Mutating an antibody Fv against an Amycolatopsis anti-sigma factor antagonist

Target sequence: MNTPFPAVSVPAELTITTTDHEGARVLTPVGDLDAATAHVFAEALTDAVELGRPVVADLSRVEFLGCAGIRALFTAHDRAVSFTVVCDGARSLRRCLDVTGASAMVAVHPTLSRALAAAVAS

Starting heavy-chain and light-chain variable domains: VH: EVQLVESGGGLVQPGGSLRLSCAASGFSIRSAIMHWVRQAPGQGLEWVAYIIALVEYSSYADSVKGRFTISADTSKNTAYLQMNSLRAEDTAVYYCARESFYRGGDQIVTVIDYWGQGTLVTVSS VL: DIQMTQSPSSLSASVGDRVTITCRASQSNSYLFAWYQQKPGKAPKLLIYSGSNLASGVPSRFSGSRSGTDFTLTISSLQPEDFATYYCQQRDYGRNRYTFGQGTKVEIK

In silico complex, binder last:
Amino acid sequence: MNTPFPAVSVPAELTITTTDHEGARVLTPVGDLDAATAHVFAEALTDAVELGRPVVADLSRVEFLGCAGIRALFTAHDRAVSFTVVCDGARSLRRCLDVTGASAMVAVHPTLSRALAAAVAS
Amino acid sequence: EVQLVESGGGLVQPGGSLRLSCAASGFSIRSAIMHWVRQAPGQGLEWVAYIIALVEYSSYADSVKGRFTISADTSKNTAYLQMNSLRAEDTAVYYCARESFYRGGDQIVTVIDYWGQGTLVTVSS
Amino acid sequence: DIQMTQSPSSLSASVGDRVTITCRASQSNSYLFAWYQQKPGKAPKLLIYSGSNLASGVPSRFSGSRSGTDFTLTISSLQPEDFATYYCQQRDYGRNRYTFGQGTKVEIK
């Protein structure tokens, strides 16, 4: 049996930790938010938003943020009663949020504590 | 020099369809938010839709949601508005506009800073 | 839905007059707020962004200010070329929707 050189099929690795902090639902994705994984994140955000409580997306453990992940943030912002994002200004992916306009259109905070304070105060 | 040139307007019957184009030059639409804003005869400005071409995210005014689709072809540096199920109240001059990002200290600030000259859409029997 | 209230809808003024136009926004964030000028048959032109910053090439007689959710455009000494319709515009942060005021037509007295 002679097959072409197989593409290396690496399972998409994304884990999402969900926690509650003072009435806000916090989602912490770990790994890559790309075309192969973003739907998992988008579904988790949809579930969180439908609770009608503040939602925080903590990107502190995200290694790569692609366009599909950014679309998920915009969608959550449009639907949520309150939506904030954690991304430290020193991280390279903060630049992705800046150049796409996400940091101007979605509330981005450098720390979880600031994002929580902003989310529950609204 | 930034320029936005709309085309594709015309006369169409109610229930019909029309596709507008906005050819951009002097900047890349990947670096901006592209808008459609309309103005009915003798009336004010009404926002219709935007697209962030870089991430393929779009948003619509309630009055057009489900009937209109904004899109972008970054290889042609052109934004589009597909208008379906047209109604008489959609009669307007349709402007294409650019929204730019600026760094204002530690914040990113946005503004709609350039407009095309518009293209007229008339929906009439 | 929250609408912006722009006032007045029209005014008559003479060259040299001080003109004030007010817009009540849904939010107090100046970064989401702009003013535009439109002359008949022409596209709108940006005057003021972020509530108070003059766009490139806009004369210093134009100014923008805010008190709470009330944004004000002032023309300190009206010139013949300033007879136009003026629109305020905001982006509603919660939904990223864009809303224009209904306009203020400035006419020669």
């Amino acid at each position: 049996m002679n097959t072409p050189f197989p593409a290396v099929s690496v399972p998409a690795e994304l884990t999402i930790t969900t926690t509650d902090h003072e009435g806000a639902r916090v989602l912490t994705p770990v790994g890559d938010l790309d075309a192969a994984t973003a739907h998992v994140f988008a579904e988790a955000l949809t579930d969180a938003v439908e609770l009608g409580r503040p939602v925080v997306a903590d990107l502190s453990r995200v290694e790569f943020l692609g366009c599909a992940g950014i679309r998920a943030l915009f969608t959550a912002h449009d639907r949520a009663v309150s939506f904030t994002v954690v991304c430290d200004g020193a991280r390279s992916l903060r630049r992705c949020l800046d150049v796409t306009g996400a940091s101007a259109m979605v509330a981005v905070h450098p720390t979880l504590s600031r994002a929580l304070a902003a989310a529950v105060a609204s | 020099e930034v320029q936005l040139v709309e085309s594709g307007g015309g006369l169409v019957q109610p229930g019909g369809s029309l596709r507008l184009s906005c050819a951009a030059s002097g900047f890349s639409i990947r670096s901006a938010i592209m808008h459609w804003v309309r103005q009915a005869p003798g009336q004010g400005l009404e926002w219709v839709a935007y697209i962030i071409a870089l991430v393929e995210y779009s948003s619509y005014a309630d009055s057009v949601k489900g009937r209109f689709t904004i899109s972008a072809d970054t290889s042609k540096n052109t934004a589009y508005l597909q208008m379906n199920s047209l109604r008489a109240e959609d009669t307007a001059v349709y402007y294409c506009a650019r929204e730019s990002f600026y760094r204002g200290g530690d914040q990113i600030v946005t503004v709609i800073d350039y407009w095309g000259q518009g293209t007229l859409v008339t929906v009439s029997s | 839905d929250i609408q912006m209230t722009q006032s007045p809808s029209s005014l008559s003024a003479s060259v040299g007059d001080r003109v004030t136009i007010t817009c009540r926004a849904s939010q107090s964030n100046s970064y989401l707020f702009a003013w535009y000028q439109q002359k008949p048959g022409k596209a709108p032109k940006l005057l003021i962004y972020s509530g108070s910053n003059l766009a490139s090439g806009v004369p210093s007689r134009f100014s923008g200010s805010r008190s709470g959710t009330d944004f004000t455009l002032t023309i300190s000494s009206l010139q013949p070329e300033d007879f136009a319709t003026y629109y305020c515009q905001q982006r509603d942060y919660g939904r990223n929707r864009y809303t224009f005021g209904q306009g203020t037509k400035v006419e020669i007295k």

The site on the anti-sigma factor antagonist was mostly helical. One stretch ran from C67 to R79 and included I70, R71, F74, T75, H77 and D78, followed by loop residues A80 and V81 and strand residue S82. The other included R94, D98, T100, G101, A104 and M105. Numbering is sequential along each chain, with no antibody numbering scheme, and residues without a heavy-chain or light-chain label belong to the target. All structures and binding effects described here were computed, and none was measured.

1. The first variant applied heavy-chain Y50I/L54F/Y57I to the starting design. These CDR-H2 side chains had rested against target M105, T100 and F74, respectively. The result was a large predicted loss. No reliable binding pose emerged, so new contacts could not be assigned. Removing both tyrosine rings may have left gaps, or the phenylalanine may have crowded its neighbors.

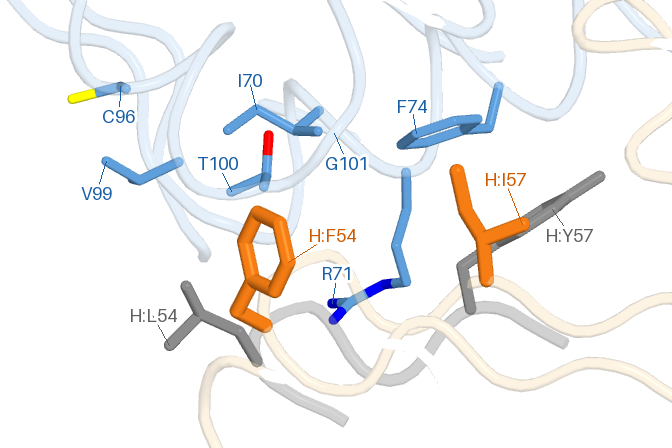
Heavy-chain Y57I and L54F are laid onto the earlier pose near target I70, R71, F74 and T100, with old side chains gray, new ones orange and target residues blue. The close-ups each come from a single predicted structure, whose polar contacts are dashed; the discussion ignores those that don't recur across predictions.

2. Heavy-chain I33L/Y57S was combined with light-chain Y93M. Heavy-chain I33, in CDR-H1, had touched M105, and heavy-chain Y57 had touched F74. Light-chain Y93, in CDR-L3, had lain against A107 and formed hydrogen bonds with H77 and the A107 backbone. This variant scored far below the starting design, and its placement was uncertain. Serine offers little to cover a phenylalanine ring, a plausible cost among the three changes.

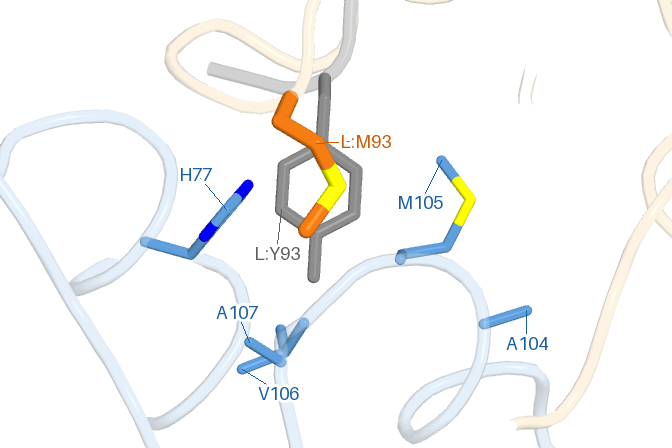
Light-chain Y93M is shown with target H77, M105, V106 and A107.

3. Next came heavy-chain I52Y/E56R with light-chain G94R. In CDR-H2, heavy-chain I52 had packed against F74 and heavy-chain E56 had only grazed R71, while light-chain G94 had scarcely reached H77. Predicted binding was improved, and this variant became the running best. Heavy-chain Y52 kept the F74 contact, reached T100 and hydrogen-bonded to its backbone. Light-chain R94 bonded to H77 through its own backbone and to the backbone of V81, against which it also packed. Heavy-chain Y57 gained a hydrogen bond to D78 and heavy-chain F101 reached M105, although heavy-chain V55 left T100 and light-chain Y93 lost its A107 bond. The added contacts probably outweighed these losses and the placement of heavy-chain R56 beside the equally positive R71.

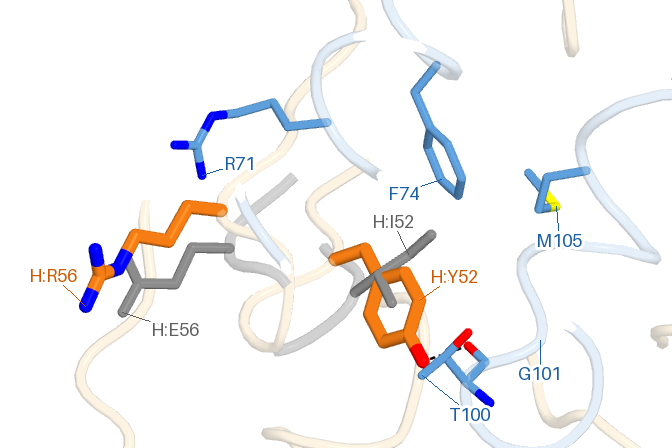
Heavy-chain I52Y and E56R are shown with target R71, F74, T100 and M105.

4. Heavy-chain V55K and light-chain R95L were made on the new running best. The valine had sat against I70 and F74, with its backbone hydrogen-bonded to R71, and the arginine had bonded to the D78 backbone. The pair was predicted to be severely damaging and gave no dependable pose. Lysine probably suited the hydrophobic patch poorly, and a leucine side chain cannot donate a hydrogen bond.

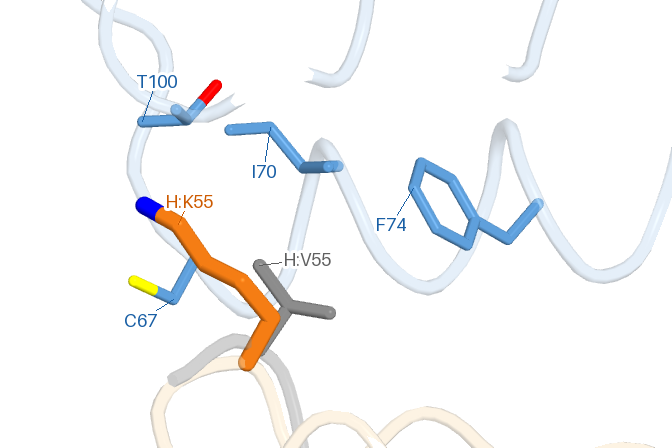
Heavy-chain V55K is overlaid on the earlier pose beside target C67, I70, F74 and T100.

5. Heavy-chain R56K/R103K was paired with light-chain N96H. Heavy-chain R56 had been close to R71, and heavy-chain R103, in CDR-H3, had formed a salt bridge with D98. Light-chain N96 had packed against M105 and bonded to its backbone. The calculation strongly disfavored this variant. The histidine touched F74, H77, D78 and M105 and made new hydrogen bonds, but heavy-chain K56 only brushed R71 and heavy-chain K103 held no stable contact. Loss of the salt bridge was a likely contributor, since lysine keeps the charge of arginine but lacks its reach and broad bonding group.

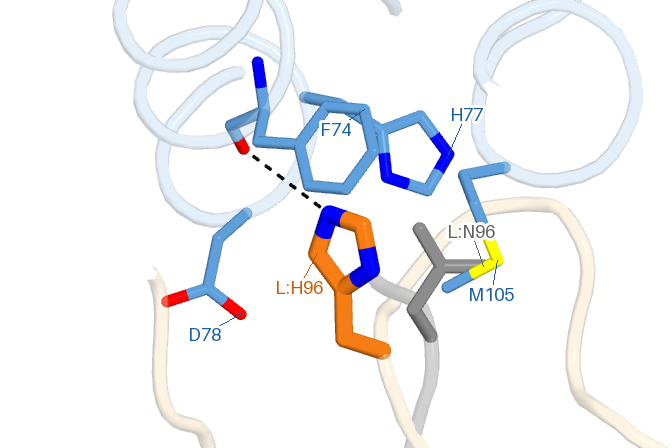
Light-chain N96H is shown among target F74, H77, D78 and M105.

6. This variant carried heavy-chain Y57F and light-chain Y93E/R94N. Heavy-chain Y57 had lain across R71, F74 and T75 and hydrogen-bonded to D78. Both light-chain residues had made backbone bonds to H77, and the arginine had also engaged V81. Predicted binding was sharply reduced, with no trustworthy pose. Phenylalanine lacks the hydroxyl suited to D78, though the added negative charge or the shortened light-chain side chain could also have mattered.

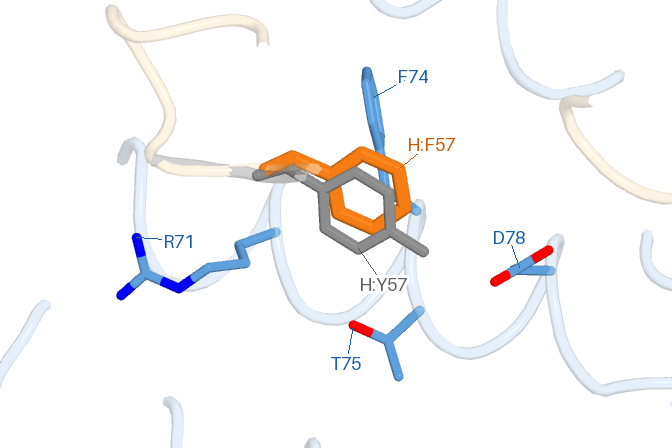
Heavy-chain Y57F is placed on the earlier pose with target R71, F74, T75 and D78.

7. Heavy-chain V55S/Y57M replaced the valine against I70 and F74 and the tyrosine spanning R71, F74, T75 and D78. A large predicted loss followed, and the complex could not be modelled with confidence. The small polar serine and flexible methionine probably covered this helix less well than a branched side chain and a flat ring.

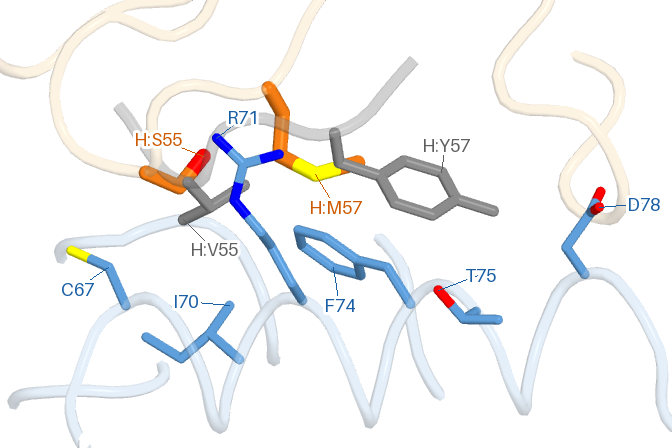
Heavy-chain Y57M and V55S are shown with target I70, R71, F74, T75 and D78.

8. Heavy-chain Y52E/S59T was joined by light-chain R91L. Heavy-chain Y52 had contacted F74 and T100, and heavy-chain S59 had been at the fringe of D78. Light-chain R91 had bonded to the A104 backbone and leaned on M105. The variant scored far below the running best and had no well-defined pose. Burying a carboxylate beside F74 would be costly, as might removing the hydrogen-bond donor for A104.

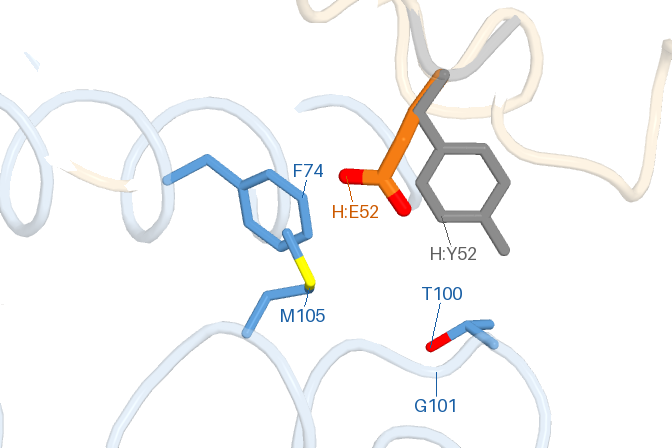
Heavy-chain Y52E is superimposed on the earlier pose near target F74, T100, G101 and M105.

9. Heavy-chain R56D and light-chain Y93N/N96M changed the arginine near R71, the tyrosine whose backbone bonded to H77, and the asparagine bound to M105. Predicted binding was essentially unchanged, and the running best was kept. The aspartate formed a salt bridge with R71, and light-chain N93 preserved the H77 bond. The methionine gave up the bond to M105 but packed against F74, H77 and M105, with a backbone bond to D78. Gains and losses may have cancelled, or these side chains may have contributed little.

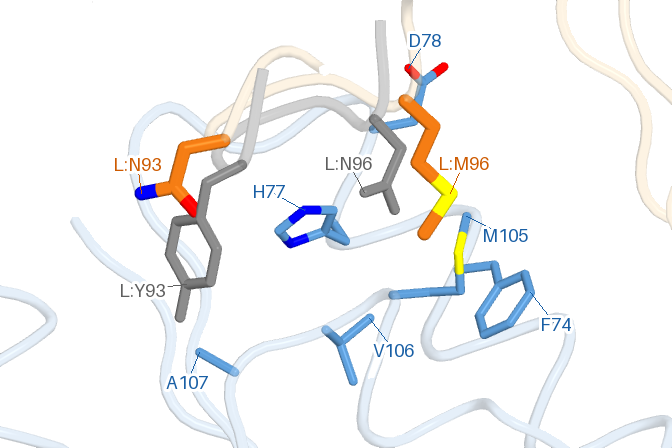
Light-chain N96M and Y93N are shown with target F74, H77, D78, M105 and A107.

10. Heavy-chain R56Q and light-chain R95K replaced the arginines next to R71 and the D78 backbone, respectively. The pair was predicted to be tolerated, with no clear gain, and was not carried forward. Glutamine packed against R71 and hydrogen-bonded to it, while light-chain K95 bonded to H77 and the A80 backbone instead of D78. Relieving the like-charge pairing had again brought no net predicted benefit, suggesting that it cost little.

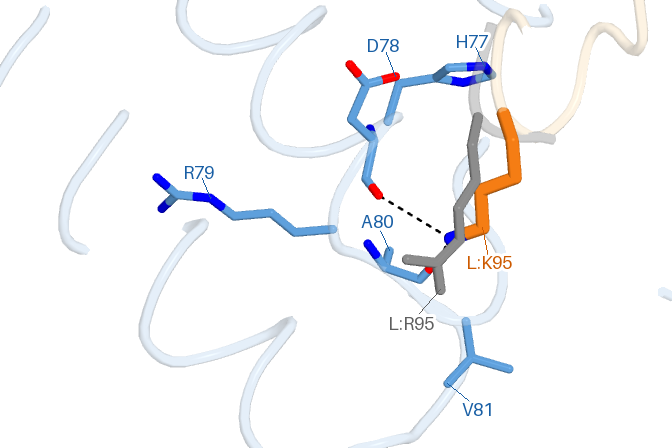
Light-chain R95K is shown beside target H77, D78, R79, A80 and V81.

11. Heavy-chain V55I enlarged the residue against I70 and F74, and light-chain Y98M replaced a tyrosine in marginal contact with M105. Predicted binding was reduced. Isoleucine kept the valine's contacts and added C67, whereas methionine had no lasting target contact. Some contacts appeared elsewhere, but heavy-chain L54 left T100 and light-chain R91 lost its bond to A104. The extra bulk may have shifted the fit, or the tyrosine may have supported neighboring loops.

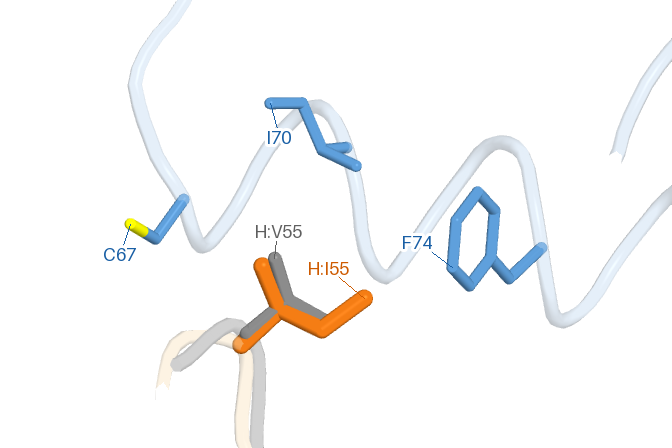
Heavy-chain V55I is shown with target C67, I70 and F74.

12. Heavy-chain Y50H/R56N was combined with light-chain R97H. Heavy-chain Y50 had lightly touched F74 and M105, heavy-chain R56 had neighbored R71, and light-chain R97 had grazed D78. The calculation disfavored the variant by a wide margin. The new heavy-chain residues made only faint contacts, and the light-chain histidine made no consistent one. Heavy-chain Y57 slipped off T75 and heavy-chain F101 off M105, while light-chain Y93 gained contacts with V106 and A107. These changes did not readily explain so large an effect.

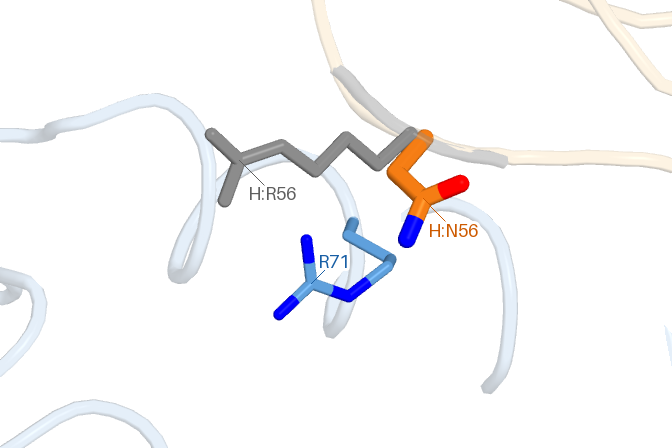
Heavy-chain R56N is shown next to target R71.

13. Heavy-chain Y57F/S59D and light-chain N96F altered the tyrosine bonded to D78, the serine just reaching D78, and the asparagine bonded to M105. The variant scored far below the running best. Heavy-chain F57 retained F74 and T75 but lost R71 and D78, and heavy-chain D59 brought a negative charge close to D78. Light-chain F96 packed against F74, H77 and M105 without a hydrogen bond, and heavy-chain V55 lost its bond to R71. Exchanging a donor for a repelling charge near D78 probably contributed.

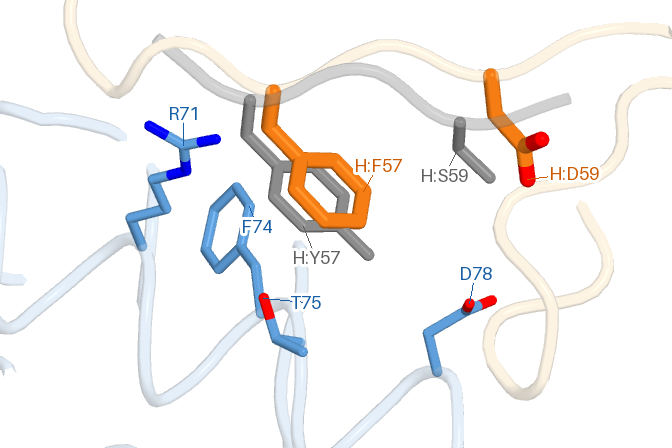
Heavy-chain Y57F and S59D are shown with target R71, F74, T75 and D78.

14. Heavy-chain Y57V and light-chain N96I replaced the tyrosine across R71, F74, T75 and D78 and the asparagine at M105. The outcome was a predicted loss. Valine reached only R71 and F74, while isoleucine packed against F74, H77 and M105 without the bond to M105. Because a nonpolar residue at light-chain 96 had been tolerated in variant 9, the missing tyrosine was the likelier cause.

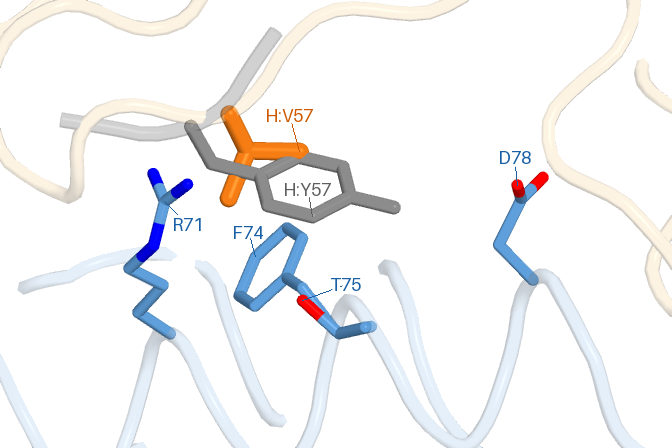
Heavy-chain Y57V is shown against target R71, F74, T75 and D78.

15. Light-chain Y93S/R94H changed both CDR-L3 residues whose backbones bonded to H77, the second of which had also packed against V81 and bonded to its backbone. The pair was predicted to be advantageous and became the running best. Both bonds to H77 survived, and histidine kept the V81 hydrogen bond without the packing. Heavy-chain L54 touched C67, but it had also done so in several variants with no predicted gain. The contacts therefore left the improvement unexplained, although smaller side chains may have let the loop settle more easily.

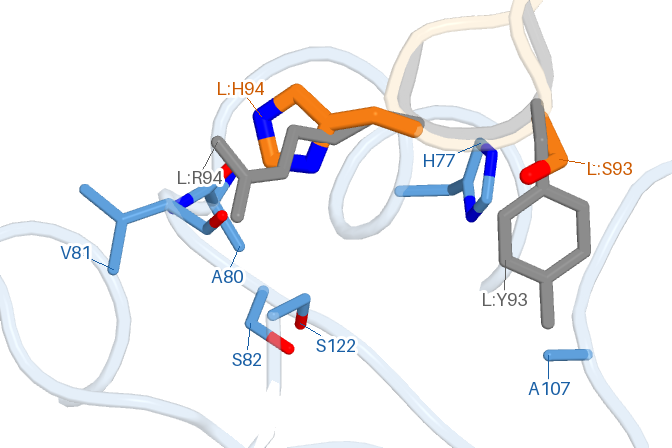
Light-chain R94H and Y93S are shown with target H77, A80, V81, S82 and A107.

16. Heavy-chain I33M and light-chain S93H/H94K were made on this running best. The isoleucine had rested on M105, the serine had bonded to H77, and the histidine to H77 and V81. Predicted binding was reduced. All these contacts persisted, and light-chain H93 added packing against V106 and A107. No lost contact accounted for the result, though the more flexible methionine and lysine may have been costlier to hold in place.

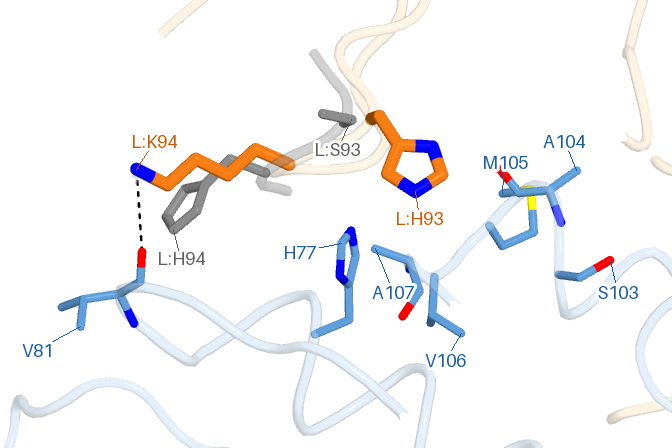
Light-chain S93H and H94K are shown with target H77, V81, V106 and A107.

17. Heavy-chain Y57M/I108M replaced the tyrosine contacting F74, T75 and D78 and a CDR-H3 isoleucine packed against D98 and A104. The calculation gave a large predicted loss. Heavy-chain M108 kept the same partners, but heavy-chain M57 touched only R71 and F74. Light-chain R95 and light-chain N96 also lost their bonds to the D78 and M105 backbones. The tyrosine may thus have helped seat CDR-L3 as well as binding D78.

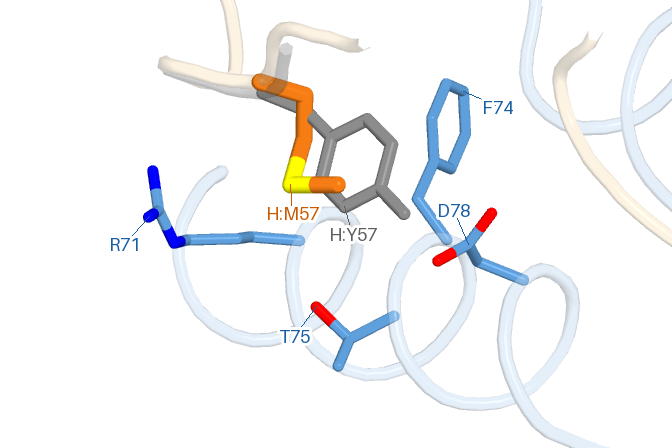
Heavy-chain Y57M is shown with target R71, F74, T75 and D78.

The best design overall was variant 15, which differed from the start by heavy-chain I52Y/E56R and light-chain Y93S/G94H. It scored far above the starting design, and its interface was predicted with confidence.

Final sequences: VH: EVQLVESGGGLVQPGGSLRLSCAASGFSIRSAIMHWVRQAPGQGLEWVAYIYALVRYSSYADSVKGRFTISADTSKNTAYLQMNSLRAEDTAVYYCARESFYRGGDQIVTVIDYWGQGTLVTVSS VL: DIQMTQSPSSLSASVGDRVTITCRASQSNSYLFAWYQQKPGKAPKLLIYSGSNLASGVPSRFSGSRSGTDFTLTISSLQPEDFATYYCQQRDSHRNRYTFGQGTKVEIK

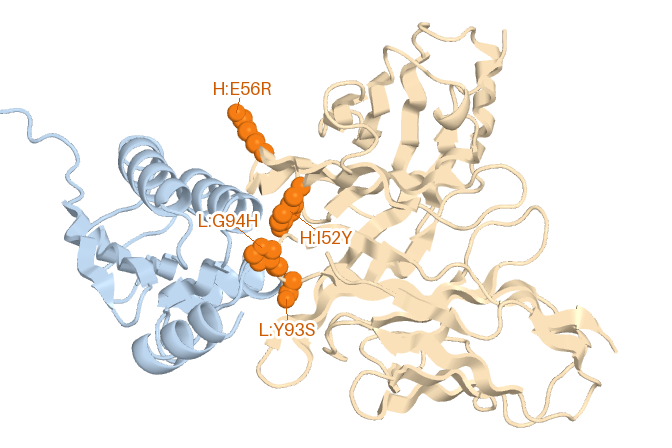
The whole final complex is shown with the target pale blue, the binder pale orange and the side chains that differ from the start as orange spheres.

Every variant combined mutations, so preferences at single positions remain inferences. The predictions favored a snug, largely hydrophobic cover for target I70, F74, T100 and M105, edged by hydrogen bonds. On the F74 side, that meant a compact valine at heavy-chain 55 and tyrosines at heavy-chain 52 and 57, able to pack while bonding to the T100 backbone and D78. Every variant that replaced heavy-chain Y57 showed a predicted loss. On the other side, the favored designs kept heavy-chain I33, Y50 and F101 against M105, heavy-chain I108 against A104, heavy-chain R103 paired with D98, and light-chain R91 bonded to the A104 backbone.

Along H77 to V81, the predictions favored preserving the backbone hydrogen bonds of CDR-L3, with serine and histidine the best pair tried at light-chain 93 and 94. Heavy-chain 56 and light-chain 95 and 96 accepted some alternatives. The changes to avoid, as far as the calculation showed, were charges in the hydrophobic patch around F74, an acidic residue beside D78, and loss of the tyrosines or the arginine facing D98. Extra contacts alone did not reliably improve predicted binding.